# Redesigning a minibinder against peroxisomal trans-2-enoyl-CoA reductase

An aspartate sits on a loop at the edge of this binding site, a negative charge beside a largely nonpolar strand and helix. It belongs to the target, peroxisomal trans-2-enoyl-CoA reductase from Pseudomonadota. Every structure and binding outcome below was computed, not measured.

Target sequence: MISDRRGITINVVQPGPIDTDANPANGPMRDMLHSFMAIKRHGQPEEVAGMVAWLAGPEASFVTGAMHTIDGAFGA

Starting 72-residue minibinder: NLDEEEPEYELYNFPFDDYDVRMIILLRPPGMSKAEFRRIFRAVLKALRSRGFRVRAAEDEDGDIIILAVPP

Modelled complex:
Amino acid sequence: MISDRRGITINVVQPGPIDTDANPANGPMRDMLHSFMAIKRHGQPEEVAGMVAWLAGPEASFVTGAMHTIDGAFGA
Amino acid sequence: NLDEEEPEYELYNFPFDDYDVRMIILLRPPGMSKAEFRRIFRAVLKALRSRGFRVRAAEDEDGDIIILAVPP
């Protein structure tokens, strides 16, 4: 491994339907949105935060240059 | 976060040579309001800071957020 790099990583995170005050999980689009998902619920902001924190952390040092979708398979 | 004339200038001038930067580009999904997206970003910022990261972030014209996280 080339060890003299600066340890810079770059990653893209793409959230799907997330439960917020402006898009509540029980909103009028609930059934339609969930029909496209394998995990049939809105995600929580903290779930997106967990992925980002892992990507920034020491265990993800080999992870770079990728798009990471966290959407309950909404976009699948 | 400073009022620079161009976002590219701010990112260009970041001292990448001095830091082990973890860059995260958080994409705003189509149809998600900026207010909804900012709540997600606040959760992200909280999680990073609780782990000791130093964080700088900027919103681009499309509403995506570029996050620079520096490990403790």

The binder began with its first strand paired, backbone to backbone, with target T9, N11 and V13. Its second helix lay along the target helix from P45 to A56, while binder E36 and R39 reached the loop carrying that aspartate, target D21. Each candidate was made from the best design so far, and its swaps were kept only if predicted binding improved.

1. The likely effect of P29I, E36D and F53Y was that binding got neither stronger nor weaker. The shorter D36 kept the hydrogen bond to target T20, so either acid seemed to suit that loop. I29 touched target Q14 instead of P15, and Y53 added a hydrogen bond to the backbone of target A56, with no net benefit.

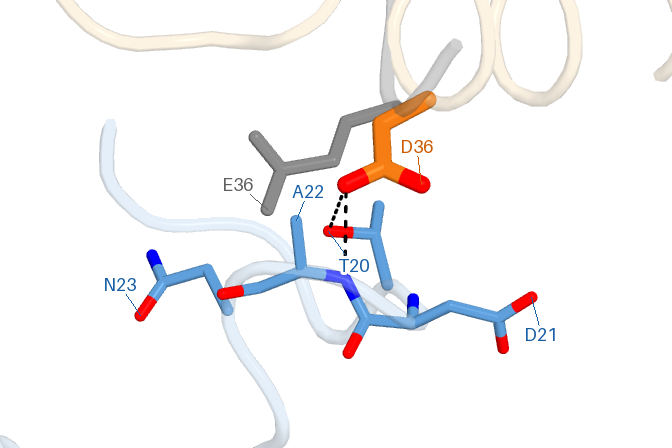
E36D beside target T20, A22 and N23, with the old side chain gray, the new one orange and target residues blue. Dashes in these pictures mark polar contacts in a single prediction; a bond that most other predictions lack is treated as absent in the text.

2. Under I24M, L27Y and I40L, the interface was predicted to become weaker. On the binder's strand, M24 traded target V13 for A56, and just beyond it Y27 traded target Q14 for M67. In the helix, L40 added target P45. All three still found nonpolar partners, so the problem may have been shape.

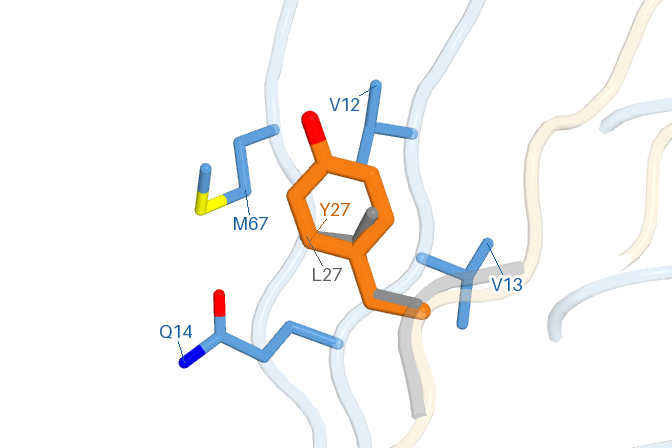
L27Y with target V12, V13, Q14 and M67.

3. Next came D20P and R39E, and predicted affinity improved. P20 settled against target G7, perhaps stiffening the loop leading into the binder's strand. E39 gave up arginine's salt bridge to target D21, instead bonding to that residue's backbone and resting on target T20. This brought like charges together, so charge alone would not explain the gain. Both swaps were kept.

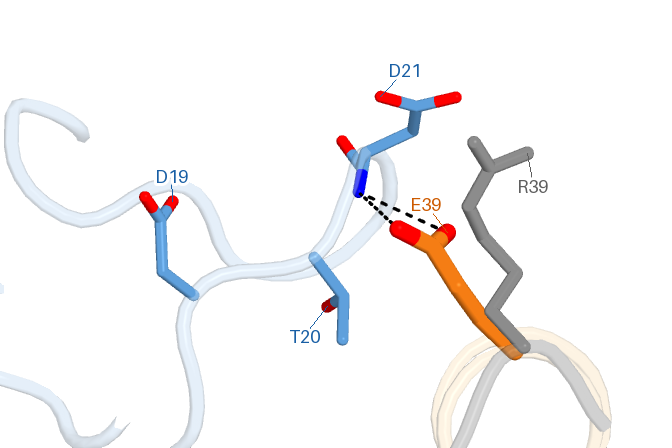
R39E with target D19, T20 and D21.

4. The R22S and L48A candidate looked, in the model, like a worse binder than the best design so far. S22 found hydrogen bonds to target T9 and A56 but lost arginine's bonds to the target backbone at G7 and G57. A48 fell short of target A53. Lost reach at either position could explain the drop.

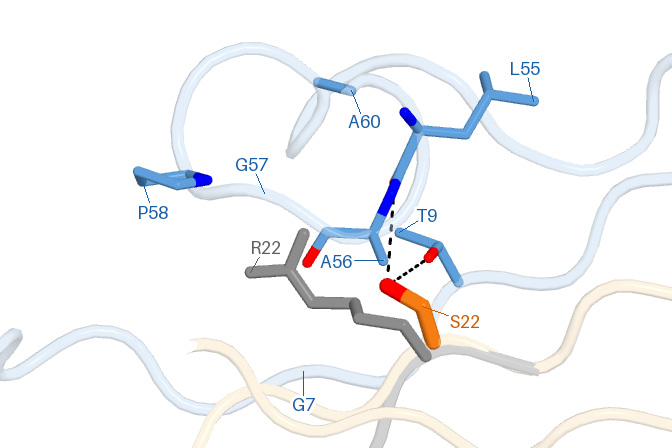
R22S with target G7, T9, A56 and G57.

5. Here Y19E and A43V were examined, and computed binding was unaffected. Binder loop position 19 only grazed target I8 with either side chain. In the helix, V43 kept target P45 and added E46, suggesting room for a slightly larger residue.

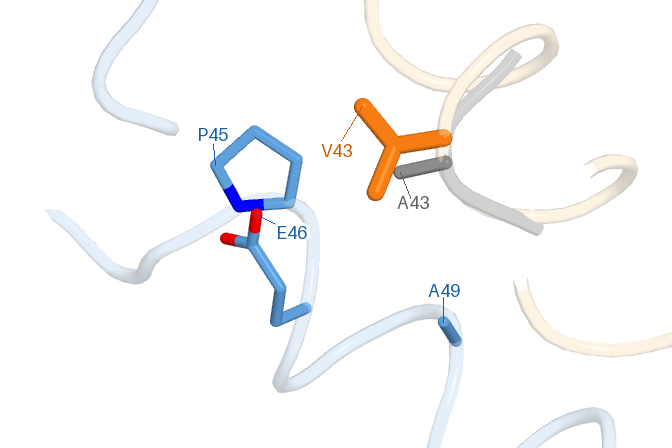
A43V with target P45, E46 and A49.

6. With E36Y and E39H, the binder likely ranked far below the best design so far. Y36 gained a hydrogen bond to the backbone of target I18, while H39 lost the one to target D21. Binder I40 also left target V48. Two rings in place of two acids may have unsettled this end of the helix.

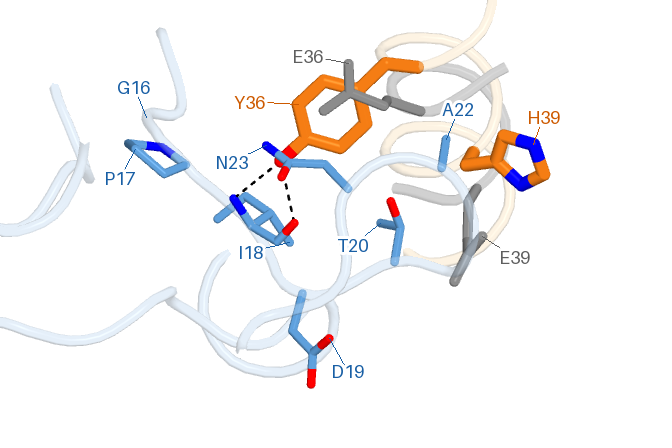
E36Y and E39H with target I18, T20, A22 and N23.

7. The expected effect of E39R and F53K was weaker binding. R39 restored the salt bridge to target D21 at the expense of the backbone bond and the contact with target T20. K53 bonded to the backbone of target A56 but lost the ring's packing against target A56 and G57. The new polar contacts apparently did not repay those losses.

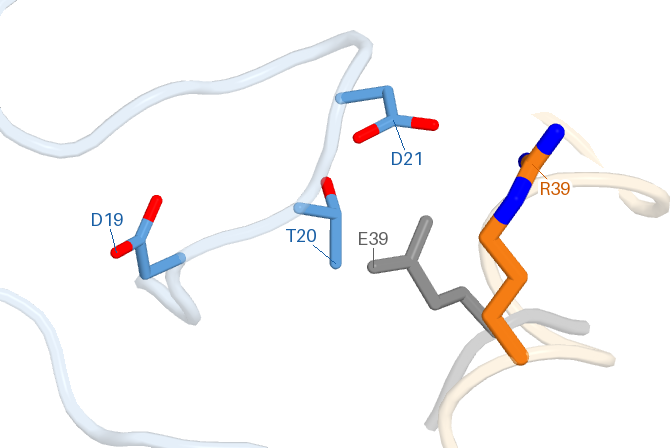
E39R with target D19, T20 and D21.

8. Under P20Q, I24Y and E39R, the modelled interface became much weaker. Q20 drew away from target G7, and R39 again formed its salt bridge. Y24 left target V13 for A56, as methionine had, hinting that isoleucine better spanned the target's strand and helix.

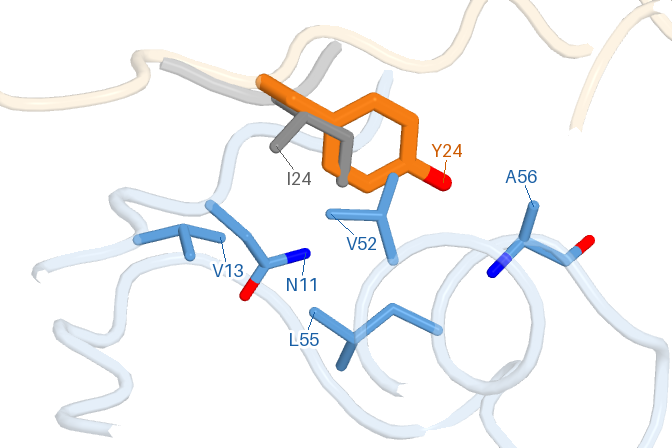
I24Y with target V13, V52, L55 and A56.

9. Next were E5D, P20D and L27I, and predicted affinity was maintained. Binder position 5 lay off the interface, D20 only brushed target G7, and I27 lost target M67 while keeping its backbone bond to target V13. Removing the proline at no evident cost suggested that R39E mattered more in candidate 3, though neither swap was tested alone.

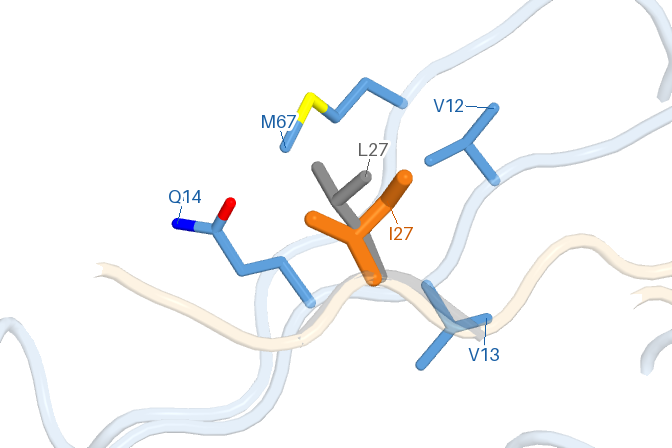
L27I with target V12, V13, Q14 and M67.

10. The P29N, E39Y and V44M candidate looked like a far worse binder in the prediction. N29 largely let go of target Q14 and P15, and Y39 kept target T20 but lost the bond to the D21 backbone. M44 met the same target residues as valine, V48, A49 and V52, though its length may have crowded the two helices.

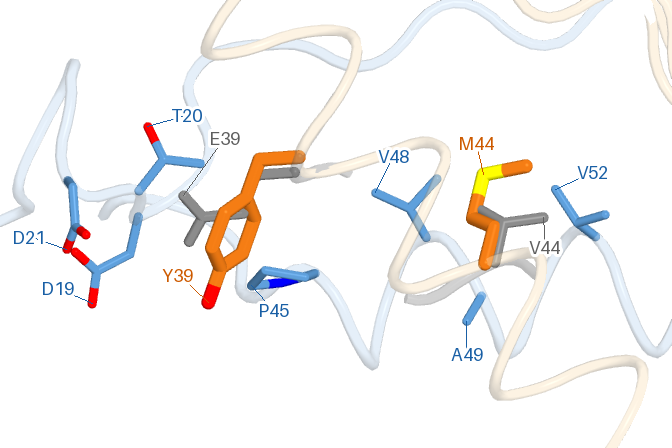
V44M and E39Y with target T20, D21, V48, A49 and V52.

11. When M32R, F37M and A47L were examined, computed binding was enhanced. All three positions had made little or no contact. Now R32 reached from its loop to hydrogen-bond with the backbone of target G16, M37 leaned on target P15, and L47 covered target A49 and A53. Filling out the edges of the interface probably helped, and all three swaps were kept.

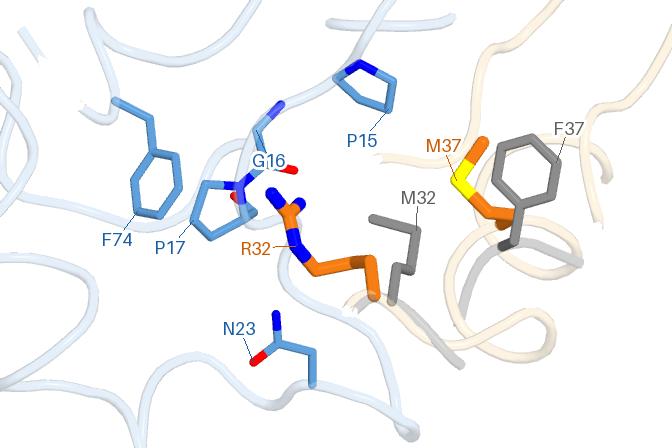
M32R and F37M with target P15, G16 and P17.

12. With M23R, L27I and P29R, the binder likely ranked below the best design so far. M23 had paired with target T9 and N11 and lain against target I10. R23 instead bonded to the target backbone at G7 and L55 to G57, and the binder shifted, pairing its residues 22 and 24 with target T9. I27 lost its bond to target V13, and R29 had no lasting partner. A charge in a nonpolar slot may have pushed the strand out of register.

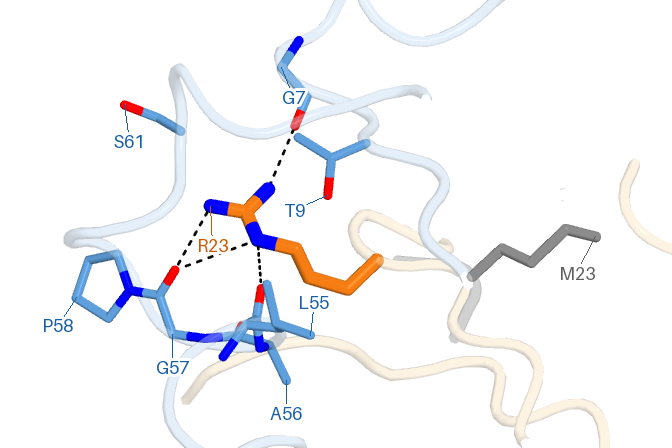
M23R with target G7, T9, L55, A56 and G57, with the old binder laid onto the new pose.

13. The likely effect of P7S, Y12P and P20D was no real change in binding. Binder positions 7 and 12 stayed clear of the target. D20 replaced proline's packing against target G7 with a hydrogen bond to its backbone, again suggesting that the proline was optional.

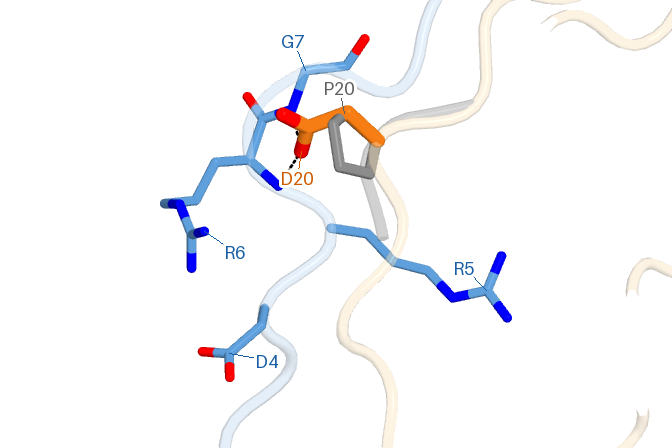
P20D with target R5, R6 and G7.

14. Under R22Y and E39Y, the interface was expected to weaken. Y22 still lay against target T9 and A56 but lost the bond to the G57 backbone. Y39 reached target P45 but gave up bonds to the target backbone at D21 and A22. Aromatic packing seemed a poor substitute for those polar links.

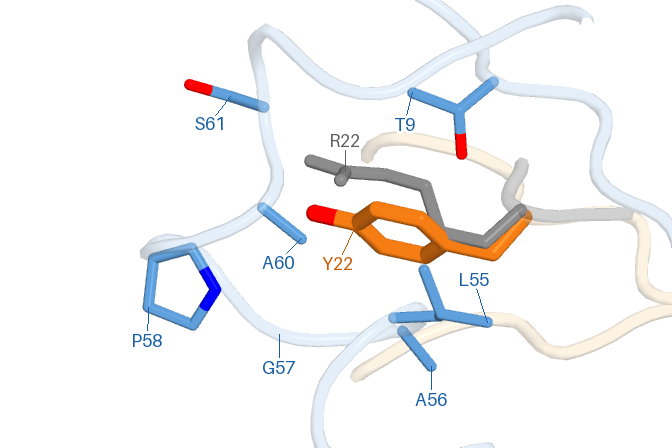
R22Y with target T9, A56 and G57.

15. Then came F16L, L48Q and R51S, and predicted affinity worsened sharply. Binder F16 and R51 had only skimmed the target, whereas L48 had rested on target A53, and none of the replacements held a contact. Alanine at 48 had also accompanied a drop, making the lost leucine the leading suspect.

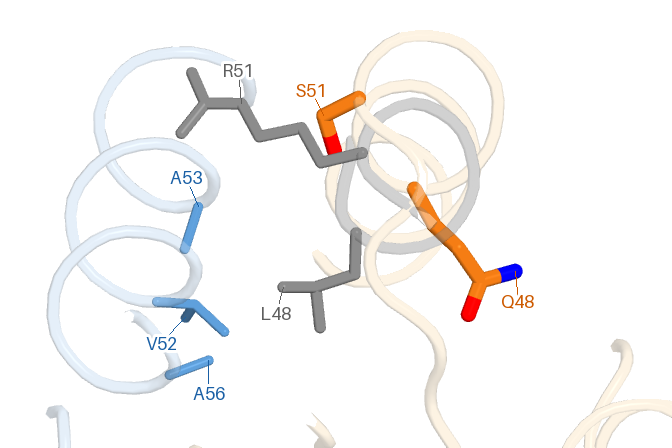
L48Q and R51S with target V52, A53 and A56.

16. The D17Q, M23Q and L27A candidate looked neither better nor worse in the model. Q17 scarcely reached target R5. Unlike arginine, neutral Q23 preserved the strand pairing and the contact with target I10. A27 shed its packing against target V12, Q14 and M67 but kept its backbone bond to V13, so the backbone seemed to matter most at these two positions.

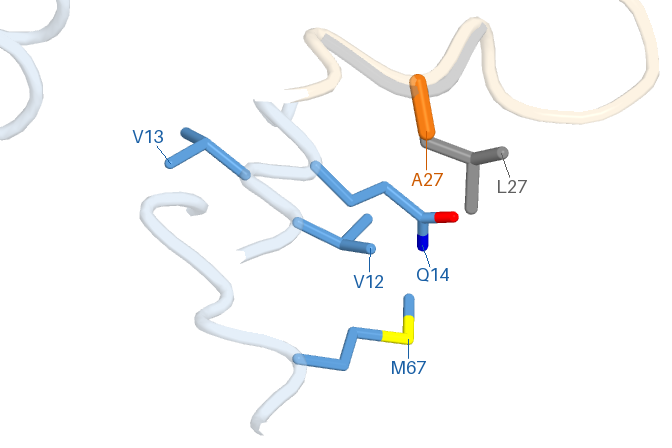
L27A with target V12, V13, Q14 and M67.

17. Here I25L, L26T and E36M were examined, and computed binding was greatly diminished. The strand slipped, with T26 taking over the bonds I25 had made to target N11 and V13. M36 kept target T20 but lost hydrogen bonds to target I18 and N23. Either disruption could have been costly.

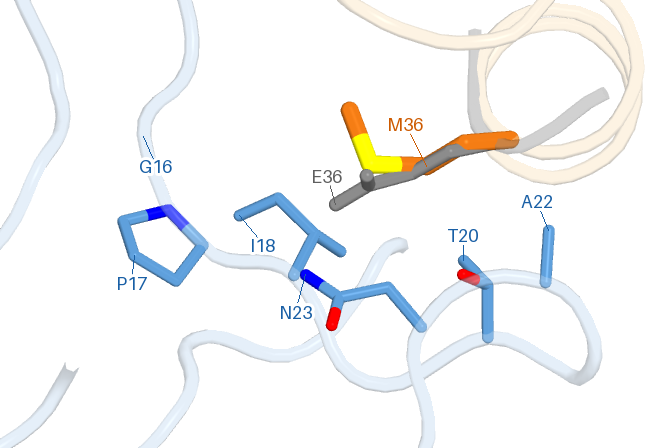
E36M with target I18, T20 and N23.

18. With R22Q, I25P and L47V, the binder likely ranked below the best design so far. Proline has no backbone NH to donate, and P25 lost the pairing with target N11. Q22 bonded to target T9 instead of G57, while the shorter V47 kept target A49 but missed A53. Each swap removed a plausibly useful contact.

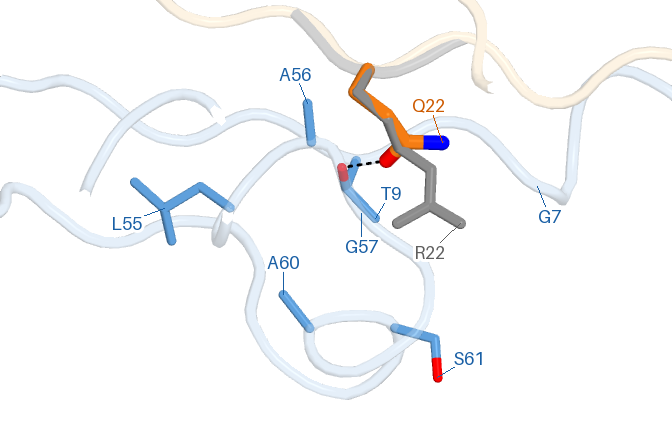
R22Q with target T9, A56 and G57.

19. The predicted effect of I25Q, R32L and E36R was much weaker binding. Q25 stayed paired but no longer packed against target V12, and L32 lost the bond to target G16. R36 gave up hydrogen bonds to target I18 and N23 and merely touched target D21. Offering that aspartate a positive charge apparently did not compensate.

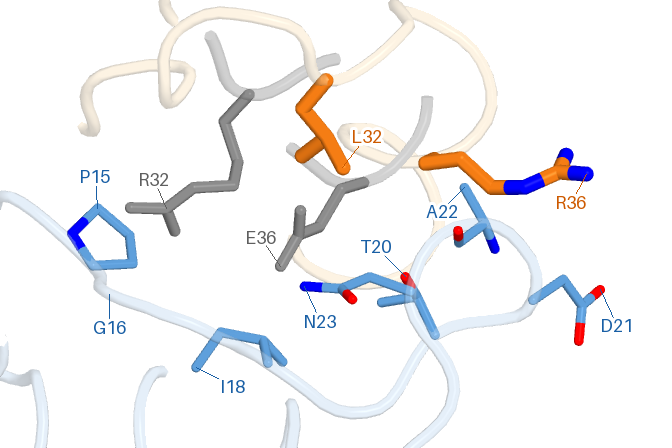
E36R and R32L with target G16, I18, D21 and N23.

The best design overall was candidate 11, carrying D20P, M32R, F37M, R39E and A47L. It was predicted to bind far better than the start, with a confidently modelled interface.

Final sequence: NLDEEEPEYELYNFPFDDYPVRMIILLRPPGRSKAEMREIFRAVLKLLRSRGFRVRAAEDEDGDIIILAVPP

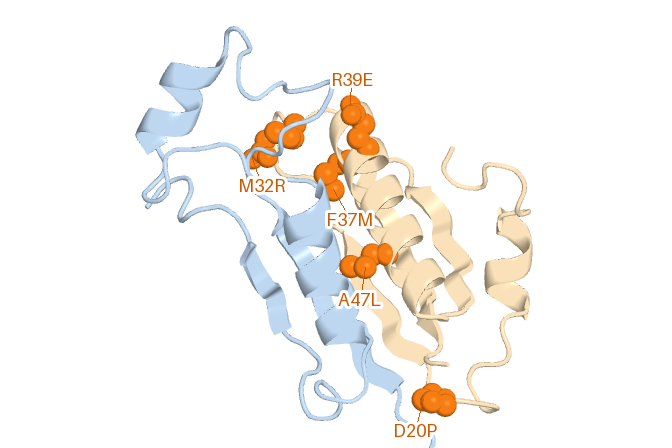
The final complex, with the target pale blue, the binder pale orange and side chains that differ from the start as orange spheres.

Because swaps came in groups, the preferences at single positions remain inferences. The predictions favored a binder strand held in register, with positions 21, 23, 25 and 27 pairing with target T9, N11 and V13. Isoleucines at binder 24 and 25 supplied the packing, and a long arginine at 22 reached the target backbone. Binder positions 20 and 27 were more forgiving.

Against the target helix, the predictions favored aliphatic side chains at binder 40, 44, 47 and 48, with leucines at the last two to reach the target's small alanines. Near the target loop, they favored binder R32 together with M37, an acid at 36 and glutamate at 39, the polar residues bonding mostly to the target backbone. They argued against rings at binder 24, 36 or 39, a small or polar residue at 48, swaps that disturb the strand pairing, and placing a positive charge opposite target D21 simply because it is an aspartate.